User: The target is small ribosomal subunit protein uS15 from Pseudomonadota.

Target sequence: MSLSTEKKAAIVAEFGRDAKDTGSSEVQIALLTAQINHLQAHFAEHKKDHHGRRGLLRMVSRRRKLLDYLKRTDLALYQSTIARLGLRR

Starting minibinder: SEEEEEELERYLYEVIDLVDDMQDLEDLYESMGDDDEDEEDKEMAKRMYKEYKERAEETIERIKELLAQ

Predicted complex (target, then binder):
Amino acid sequence: MSLSTEKKAAIVAEFGRDAKDTGSSEVQIALLTAQINHLQAHFAEHKKDHHGRRGLLRMVSRRRKLLDYLKRTDLALYQSTIARLGLRR
Amino acid sequence: SEEEEEELERYLYEVIDLVDDMQDLEDLYESMGDDDEDEEDKEMAKRMYKEYKERAEETIERIKELLAQ
Repeated sequence: MSLSTEKKAAIVAEFGRDAKDTGSSEVQIALLTAQINHLQAHFAEHKKDHHGRRGLLRMVSRRRKLLDYLKRTDLALYQSTIARLGLRR
Repeated sequence: SEEEEEELERYLYEVIDLVDDMQDLEDLYESMGDDDEDEEDKEMAKRMYKEYKERAEETIERIKELLAQ
């Protein structure tokens, strides 16, 4: 189960520097956070989906690496990203 | 000083984001059953949680050091 194309486009528009910015760290972090939140609700209903849970673990790990990178390279954006994403939890 | 306040703010944000990841890992671990297919994933979640917890604790110690100055 994954995010819709429309939802992904909204995230890119909100977090990207411009419409072409689909790969920046803050966009990827926002997409991963939305995907993680979406899938956790799925696993509450489908506890035997072992493959999907392994994927979710990998998403958490990747988001951590991107957050660490953003903290090193653009502290103001790192703080902004966490604050904006913290409101979604 | 302004430099100390900025450093403190950086440490606080780091603790917040580590704790958020720890919560996701805890939720995921609690969703797992006891069968053999979950065991490797459980160990991975535990290792990640432990790593993030240790990093958060180290950062909290740095915060305490700044506040003691």

All structures and binding outcomes here come from computation, not measurement. What does the binder swap R10M do?

Model: It ranks better than the start and becomes the current lead. Position 10, in the binder's first helix, rests against target L75 with either side chain. Methionine probably suits that hydrophobic neighbour better than charged arginine does. Binder M32 also picks up a contact with target L57.

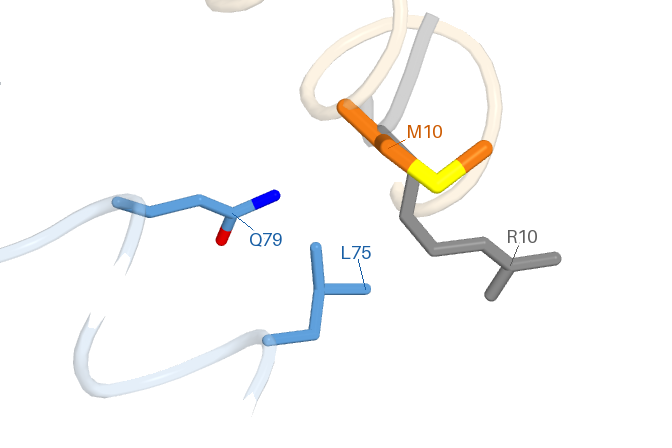
R10M beside target L75 and Q79, with the old side chain gray, the new one orange and target residues blue. Dashes in these pictures mark polar contacts in a single prediction; the description keeps to bonds found in a majority of the models.

User: What about E9K, one position earlier?

Model: This variant ranks higher and takes over as the current lead. Binder E9 only grazes target Q79, K9 has no lasting partner, and binder M32 loses its contact with target L57. The contacts don't explain the gain.

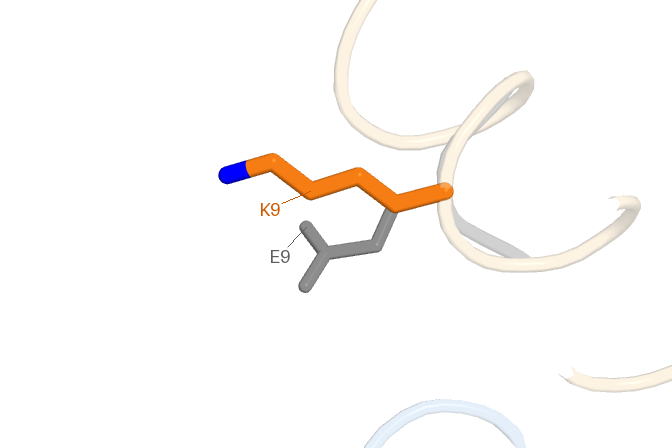
E9K, with the old binder laid onto the new pose and no target residue near enough to draw.

User: And E6Q with D24L, both in the first helix?

Model: The pair is predicted to be advantageous, and both swaps are carried forward. Position 6 brushes target Q79 either way. Binder D24 hydrogen-bonds to target Q40 and forms a salt bridge with R89, whereas L24 lies against target Q40 and V60. Binder E14 also gains a hydrogen bond to target Y78. Nonpolar contact with V60 may be worth more than the lost polar bonds, though neither swap is tested alone.

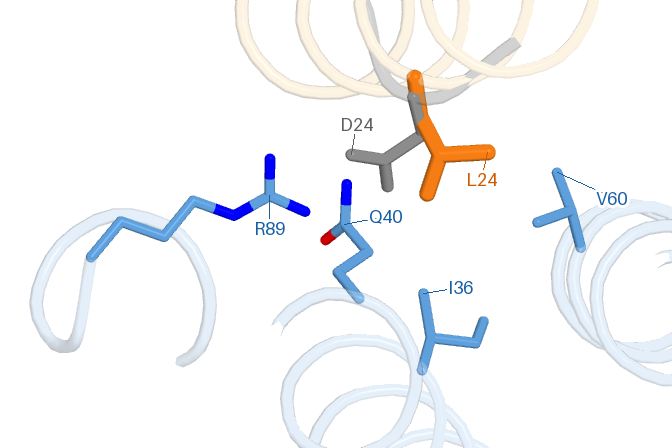
D24L among target I36, Q40, V60 and R89.

User: How does I16L, midway along that helix, fare?

Model: It ranks about the same, so the current lead keeps I16. The isoleucine only skims target R89, and leucine makes no consistent contact, so there seems to be little at stake in this exchange of similar side chains.

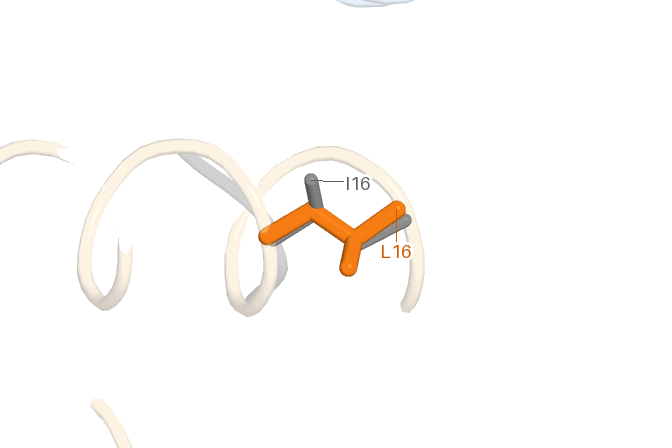
I16L, with no target residue close enough to show.

User: What if E14R, S31A and D41N come together?

Model: The variant ranks far worse and is dropped. In the first helix, binder E14 forms a salt bridge with target K71. R14 keeps the hydrogen bond to target Y78 and pairs with D68, but brings positive charge close to R64. A31 loses the backbone hydrogen bond between binder S31 and target R53. In the second helix, N41 replaces a salt bridge to target R54 with hydrogen bonds to R54 and the H50 backbone. Removing acids that face basic residues is a plausible cause, but the blame can't be divided.

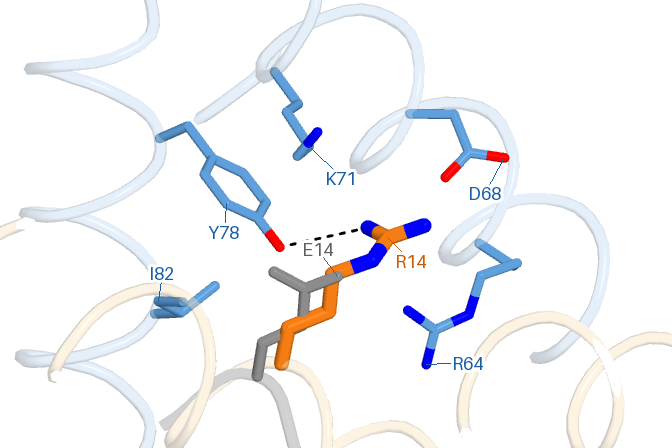
E14R with target R64, D68, K71, Y78 and I82.

User: What happens with D17P in the first helix?

Model: It ranks lower, and D17 stays. The aspartate forms salt bridges with target R63, R64 and R89. Proline gives these up, retaining a backbone hydrogen bond with R64 and contact with I82. Proline also lacks the amide hydrogen that a helix relies on, so the cost may lie in backbone strain.

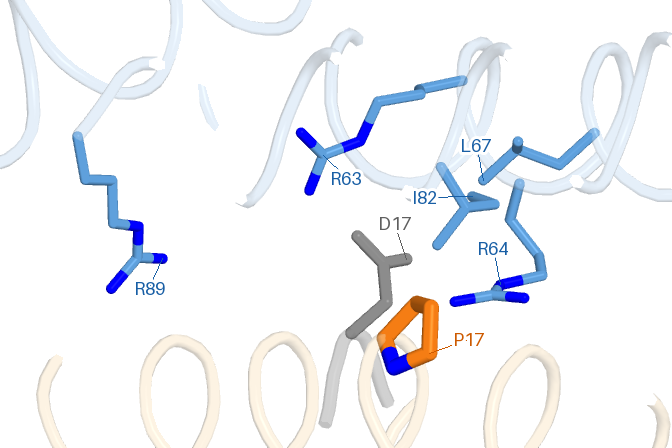
D17P near target R63, R64, L67, I82 and R89.

User: And D41V by itself, in the second helix?

Model: That is a large predicted loss, and it is not kept. Binder D41 lies against target R54 and L57 and pairs with the charge of R54. Valine still touches R54, but loses both the salt bridge and the L57 contact. Farther away, the hydrogen bond from binder E14 to target Y78 disappears. The acid at 41 may help hold the whole binder in position.

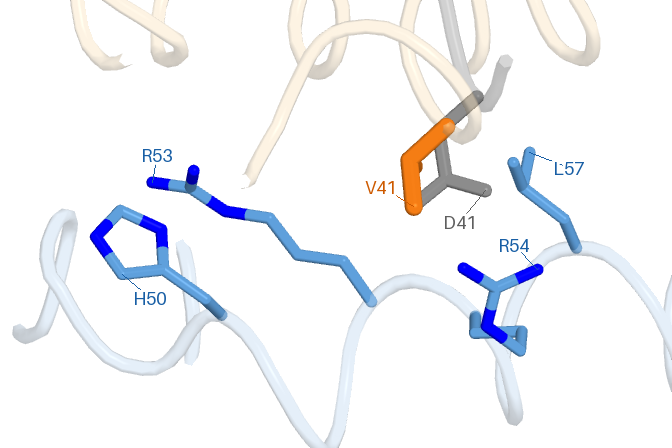
D41V facing target H50, R53, R54 and L57.

User: Back at position 17, what does D17S do?

Model: It is predicted to be tolerated, ranking level with the current lead without replacing it. Serine trades the salt bridges for a hydrogen bond to target R64 and still touches I82, while binder E40 gains a salt bridge with target R54. The charge at 17 looks dispensable, which supports backbone strain as proline's problem.

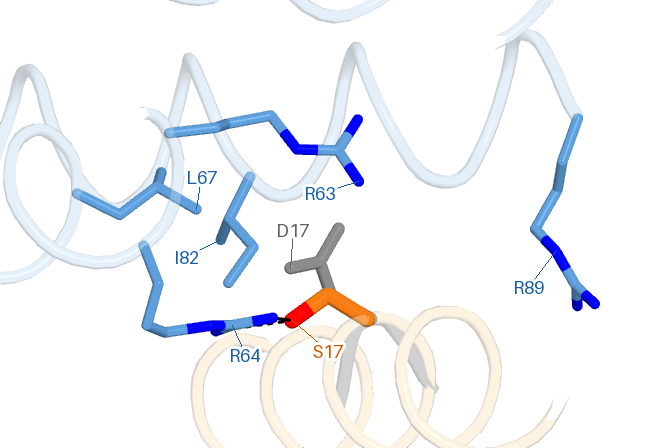
D17S alongside target R63, R64, L67, I82 and R89.

User: What about an aromatic ring there, with D17F?

Model: The ranking is essentially unchanged, and the current lead stands. Phenylalanine gives up aspartate's polar bonds and instead settles against target I82, L85, G86 and R89. The site borders both arginines and a hydrophobic patch, so added nonpolar contact may offset the lost charge pairing.

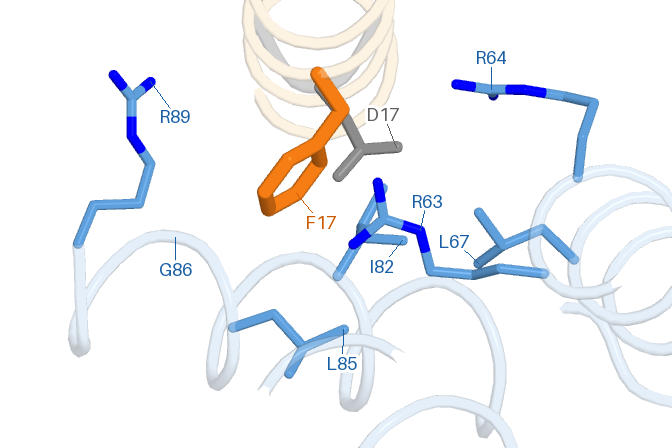
D17F with target R63, R64, L67, I82, L85, G86 and R89.

User: How does Y13D, a helical turn earlier, compare?

Model: It ranks about level, so Y13 remains. Tyrosine covers target I82, A83 and G86, while the shorter aspartate reaches only I82 and A83. The ring appears not to be essential in this setting.

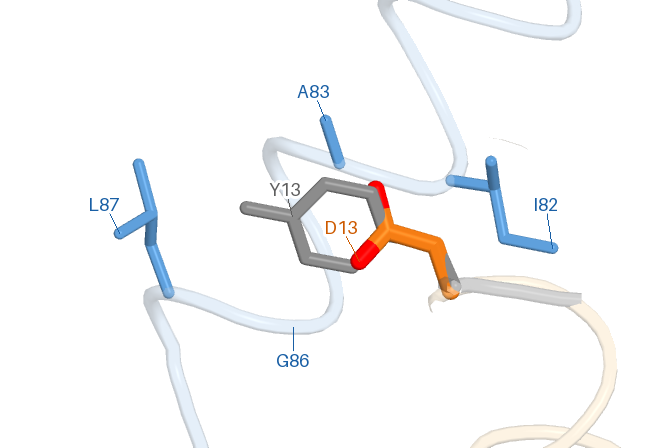
Y13D beside target I82, A83, G86 and L87.

User: What comes of combining M10G and D17T?

Model: The combination ranks worse and is set aside. Binder M10 nestles against target L75, Y78 and Q79, whereas glycine has only faint contact with Y78 and Q79. T17 behaves much like serine, losing the salt bridges but hydrogen-bonding to target R64. Since serine is tolerated, and glycine both removes a side chain and tends to destabilize helices, M10G is the likelier cause, though it isn't isolated.

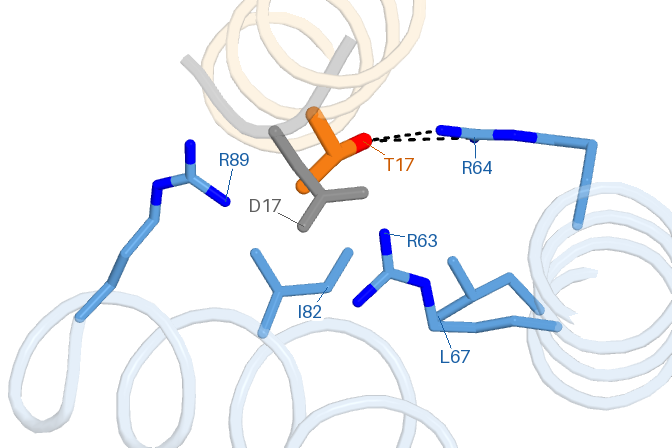
D17T amid target R63, R64, L67, I82 and R89.

User: And Y52W, in the second helix?

Model: It is predicted to be damaging, so the current lead keeps Y52. Tyrosine leans on target R64, and tryptophan keeps that contact while also reaching V60. The contacts don't account for the loss, although the larger ring might fit less comfortably.

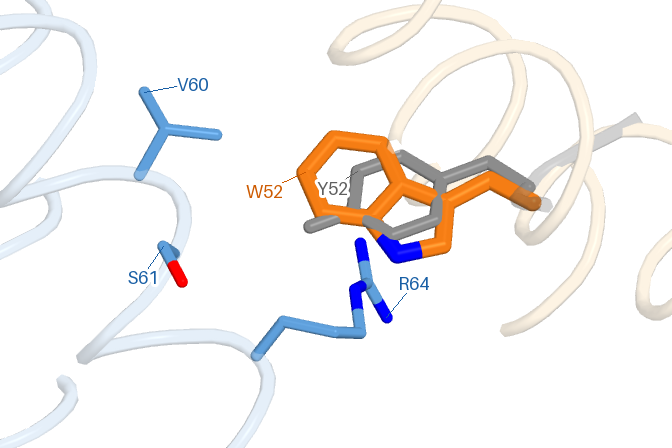
Y52W next to target V60, S61 and R64.

User: What does E14F do on its own?

Model: It ranks far lower and is discarded. Binder E14 has a salt bridge to target K71 and a hydrogen bond to Y78. Phenylalanine can supply neither, and it only brushes target R64, K71 and Y78. Nearby, binder M10 loses contact with target Y78, and binder Y13 with target G86. This suggests that glutamate's polar bonds anchor this stretch of the first helix.

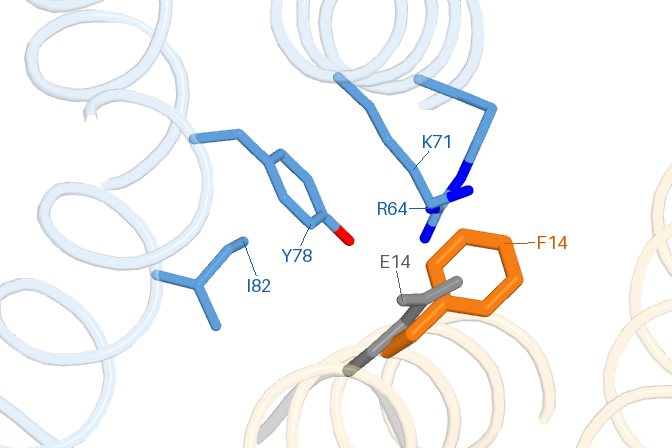
E14F with target R64, K71, Y78 and I82.

User: Suppose E14R and D41N are joined by R55M, in the second helix?

Model: The result is a large predicted loss, and none of the swaps is kept. In the current lead, binder E14, D41 and R55 form salt bridges with target K71, R54 and D68, respectively. The variant can't be placed reliably on the target, so its new contacts are unknown. Losing those charge pairs together is a reasonable explanation.

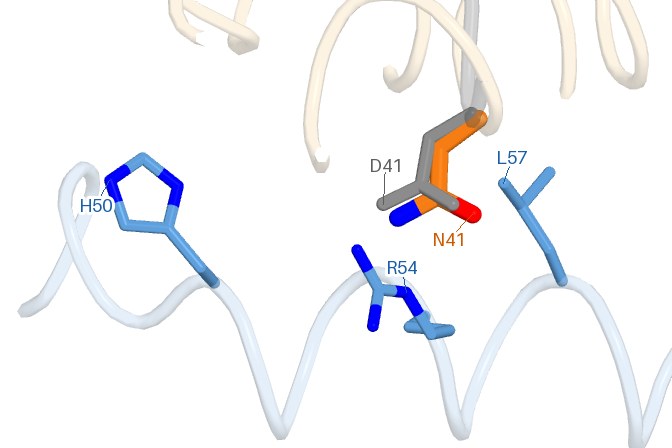
D41N near target H50, R54 and L57, with the variant laid onto the earlier design's pose.

User: How about D41Y alone?

Model: It ranks far worse, and D41 stays. The modelled placement is too uncertain to say what tyrosine touches, but a neutral ring can't reproduce aspartate's salt bridge with target R54. Valine and tyrosine differ greatly in shape and both fare badly, which points to a need for the small acid.

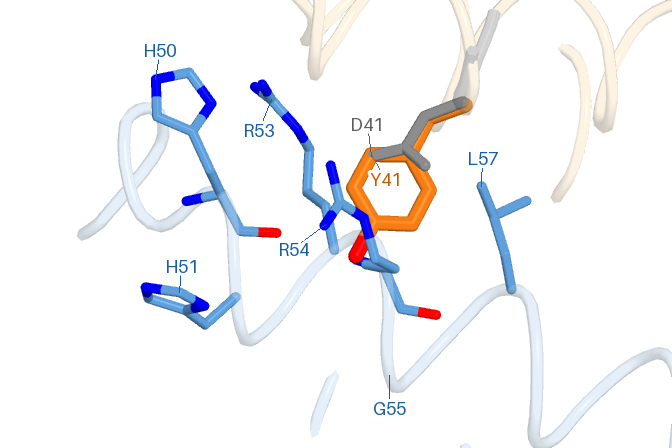
D41Y overlaid on the earlier design's pose, with target H50, H51, R53, R54, G55 and L57.

User: What about D17T and D20A in the first helix, with A56K in the second?

Model: This variant ranks better and becomes the current lead. T17 gives up aspartate's salt bridges, hydrogen-bonds to target R64 and touches I82 and L85. Threonine's hydroxyl and methyl groups seem suited to that mixed surface. A20 loses the salt bridge from binder D20 to target R89, and position 56 has no stable target contact before or after. Elsewhere, binder M10, Y13 and E14 gain close contacts with target K71, L87 and Y78, respectively. The first helix may sit more snugly, but no single swap can take the credit, especially as D17T also appears in a variant that ranks lower.

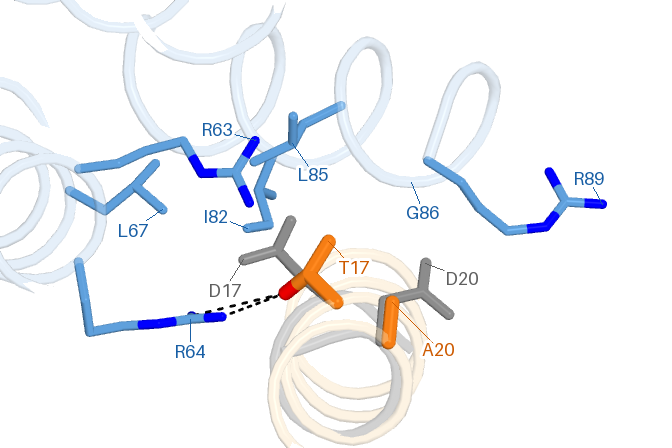
D17T and D20A with target R63, R64, L67, I82, L85, G86 and R89.

User: How do E14N and R55M fare together?

Model: They rank lower, leaving the current lead in place. N14 hydrogen-bonds to target R64 and has a backbone hydrogen bond with Y78, but lacks glutamate's salt bridge to K71. M55 removes the like-charge encounter between binder R55 and target R64, yet also loses the salt bridge to target D68 and hardly reaches either residue. The lost charge pairs probably outweigh that relief, though their separate costs are unknown.

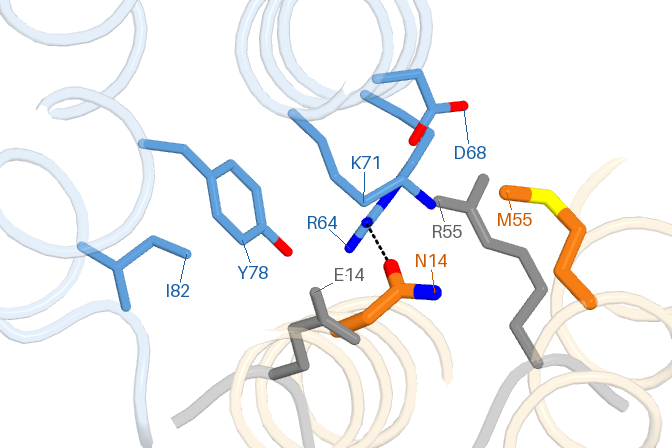
E14N and R55M among target R64, D68, K71, Y78 and I82.

User: What do Q6M, Y13I and D21A do, all in the first helix?

Model: They are predicted to be very damaging and are not adopted. Position 6 still only grazes target Q79. Binder Y13 covers target I82, A83, G86 and L87, whereas I13 sits against Y78, Q79 and I82. Binder D21 touches target V60 and forms salt bridges with R63 and R64, all of which alanine loses. Taking the acid away from those arginines is a likely contributor, but the change at 13 could matter too.

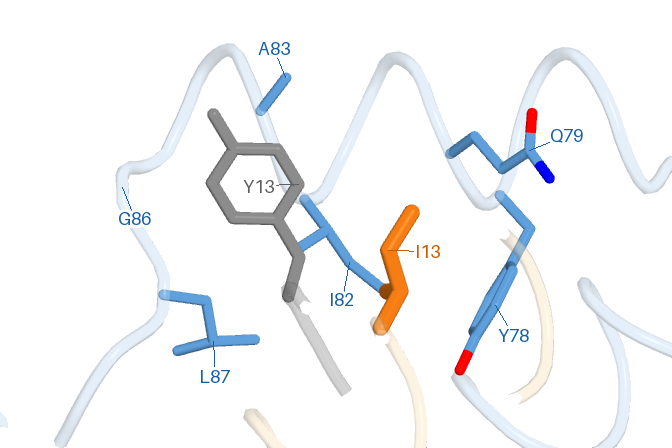
Y13I with target Y78, Q79, I82, A83, G86 and L87.

User: And Y13I with E7H and M32L?

Model: This variant ranks far lower, so the current lead is unchanged. Position 7, early in the first helix, has only glancing contacts either way. I13 keeps target I82 and A83 but loses G86 and L87. In the binder's loop, M32 rests on target R53, which L32 scarcely reaches, and binder D38 shifts its salt bridge from target R53 to R54. Both variants containing Y13I fare badly, but it is never tested alone, and Y13D is tolerated in an earlier lead. Loss of the ring is therefore an incomplete explanation.

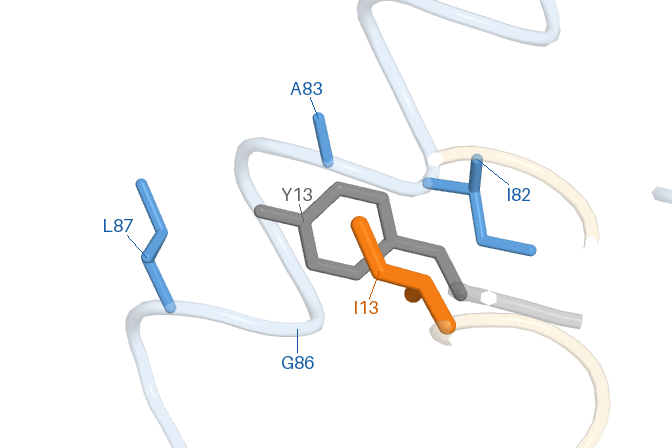
Y13I against target I82, A83, G86 and L87.

User: Which design ranks highest overall, and what does this target want from a binder?

Model: The best design carries E6Q, E9K, R10M, D17T, D20A, D24L and A56K. It ranks far better than the start, and its interface is predicted with confidence.

Final sequence: SEEEEQELKMYLYEVITLVADMQLLEDLYESMGDDDEDEEDKEMAKRMYKEYKERKEETIERIKELLAQ

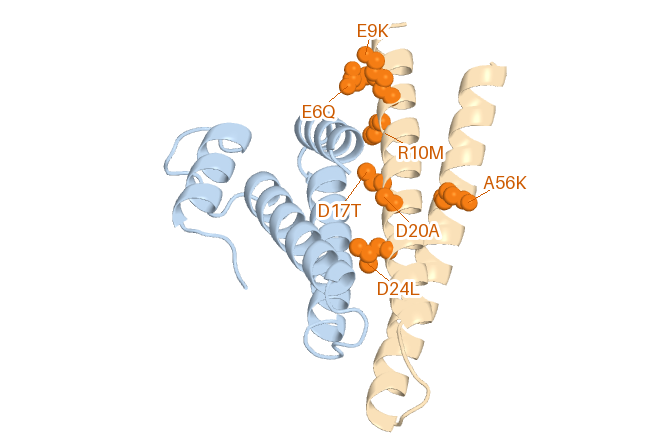
The final complex, with the target pale blue, the binder pale orange and side chains that differ from the start as orange spheres.

The predictions favor well-placed acids facing the target's basic residues, with hydrophobic contact between them. The clearest cases are binder E14, which meets target K71 and Y78, and binder D41, which pairs with target R54. Binder D21, against target R63 and R64, and binder R55, against target D68, also look worth keeping, although that evidence comes from combined swaps.

For nonpolar contact, the predictions favor methionine at binder position 10 and, less certainly, leucine at 24, beside target L56 and V60. Binder L28, M44 and M48 cover the surface around target L57, but are never varied. Tyrosine ranks above tryptophan at 52 and is the cautious choice at 13. Position 17 accepts aspartate, serine or phenylalanine, and the best design has threonine there, so not every modelled salt bridge is needed.

The predictions argue against replacing the acids at 14 and 41, putting proline at 17 and, more tentatively, using glycine at 10 or isoleucine at 13.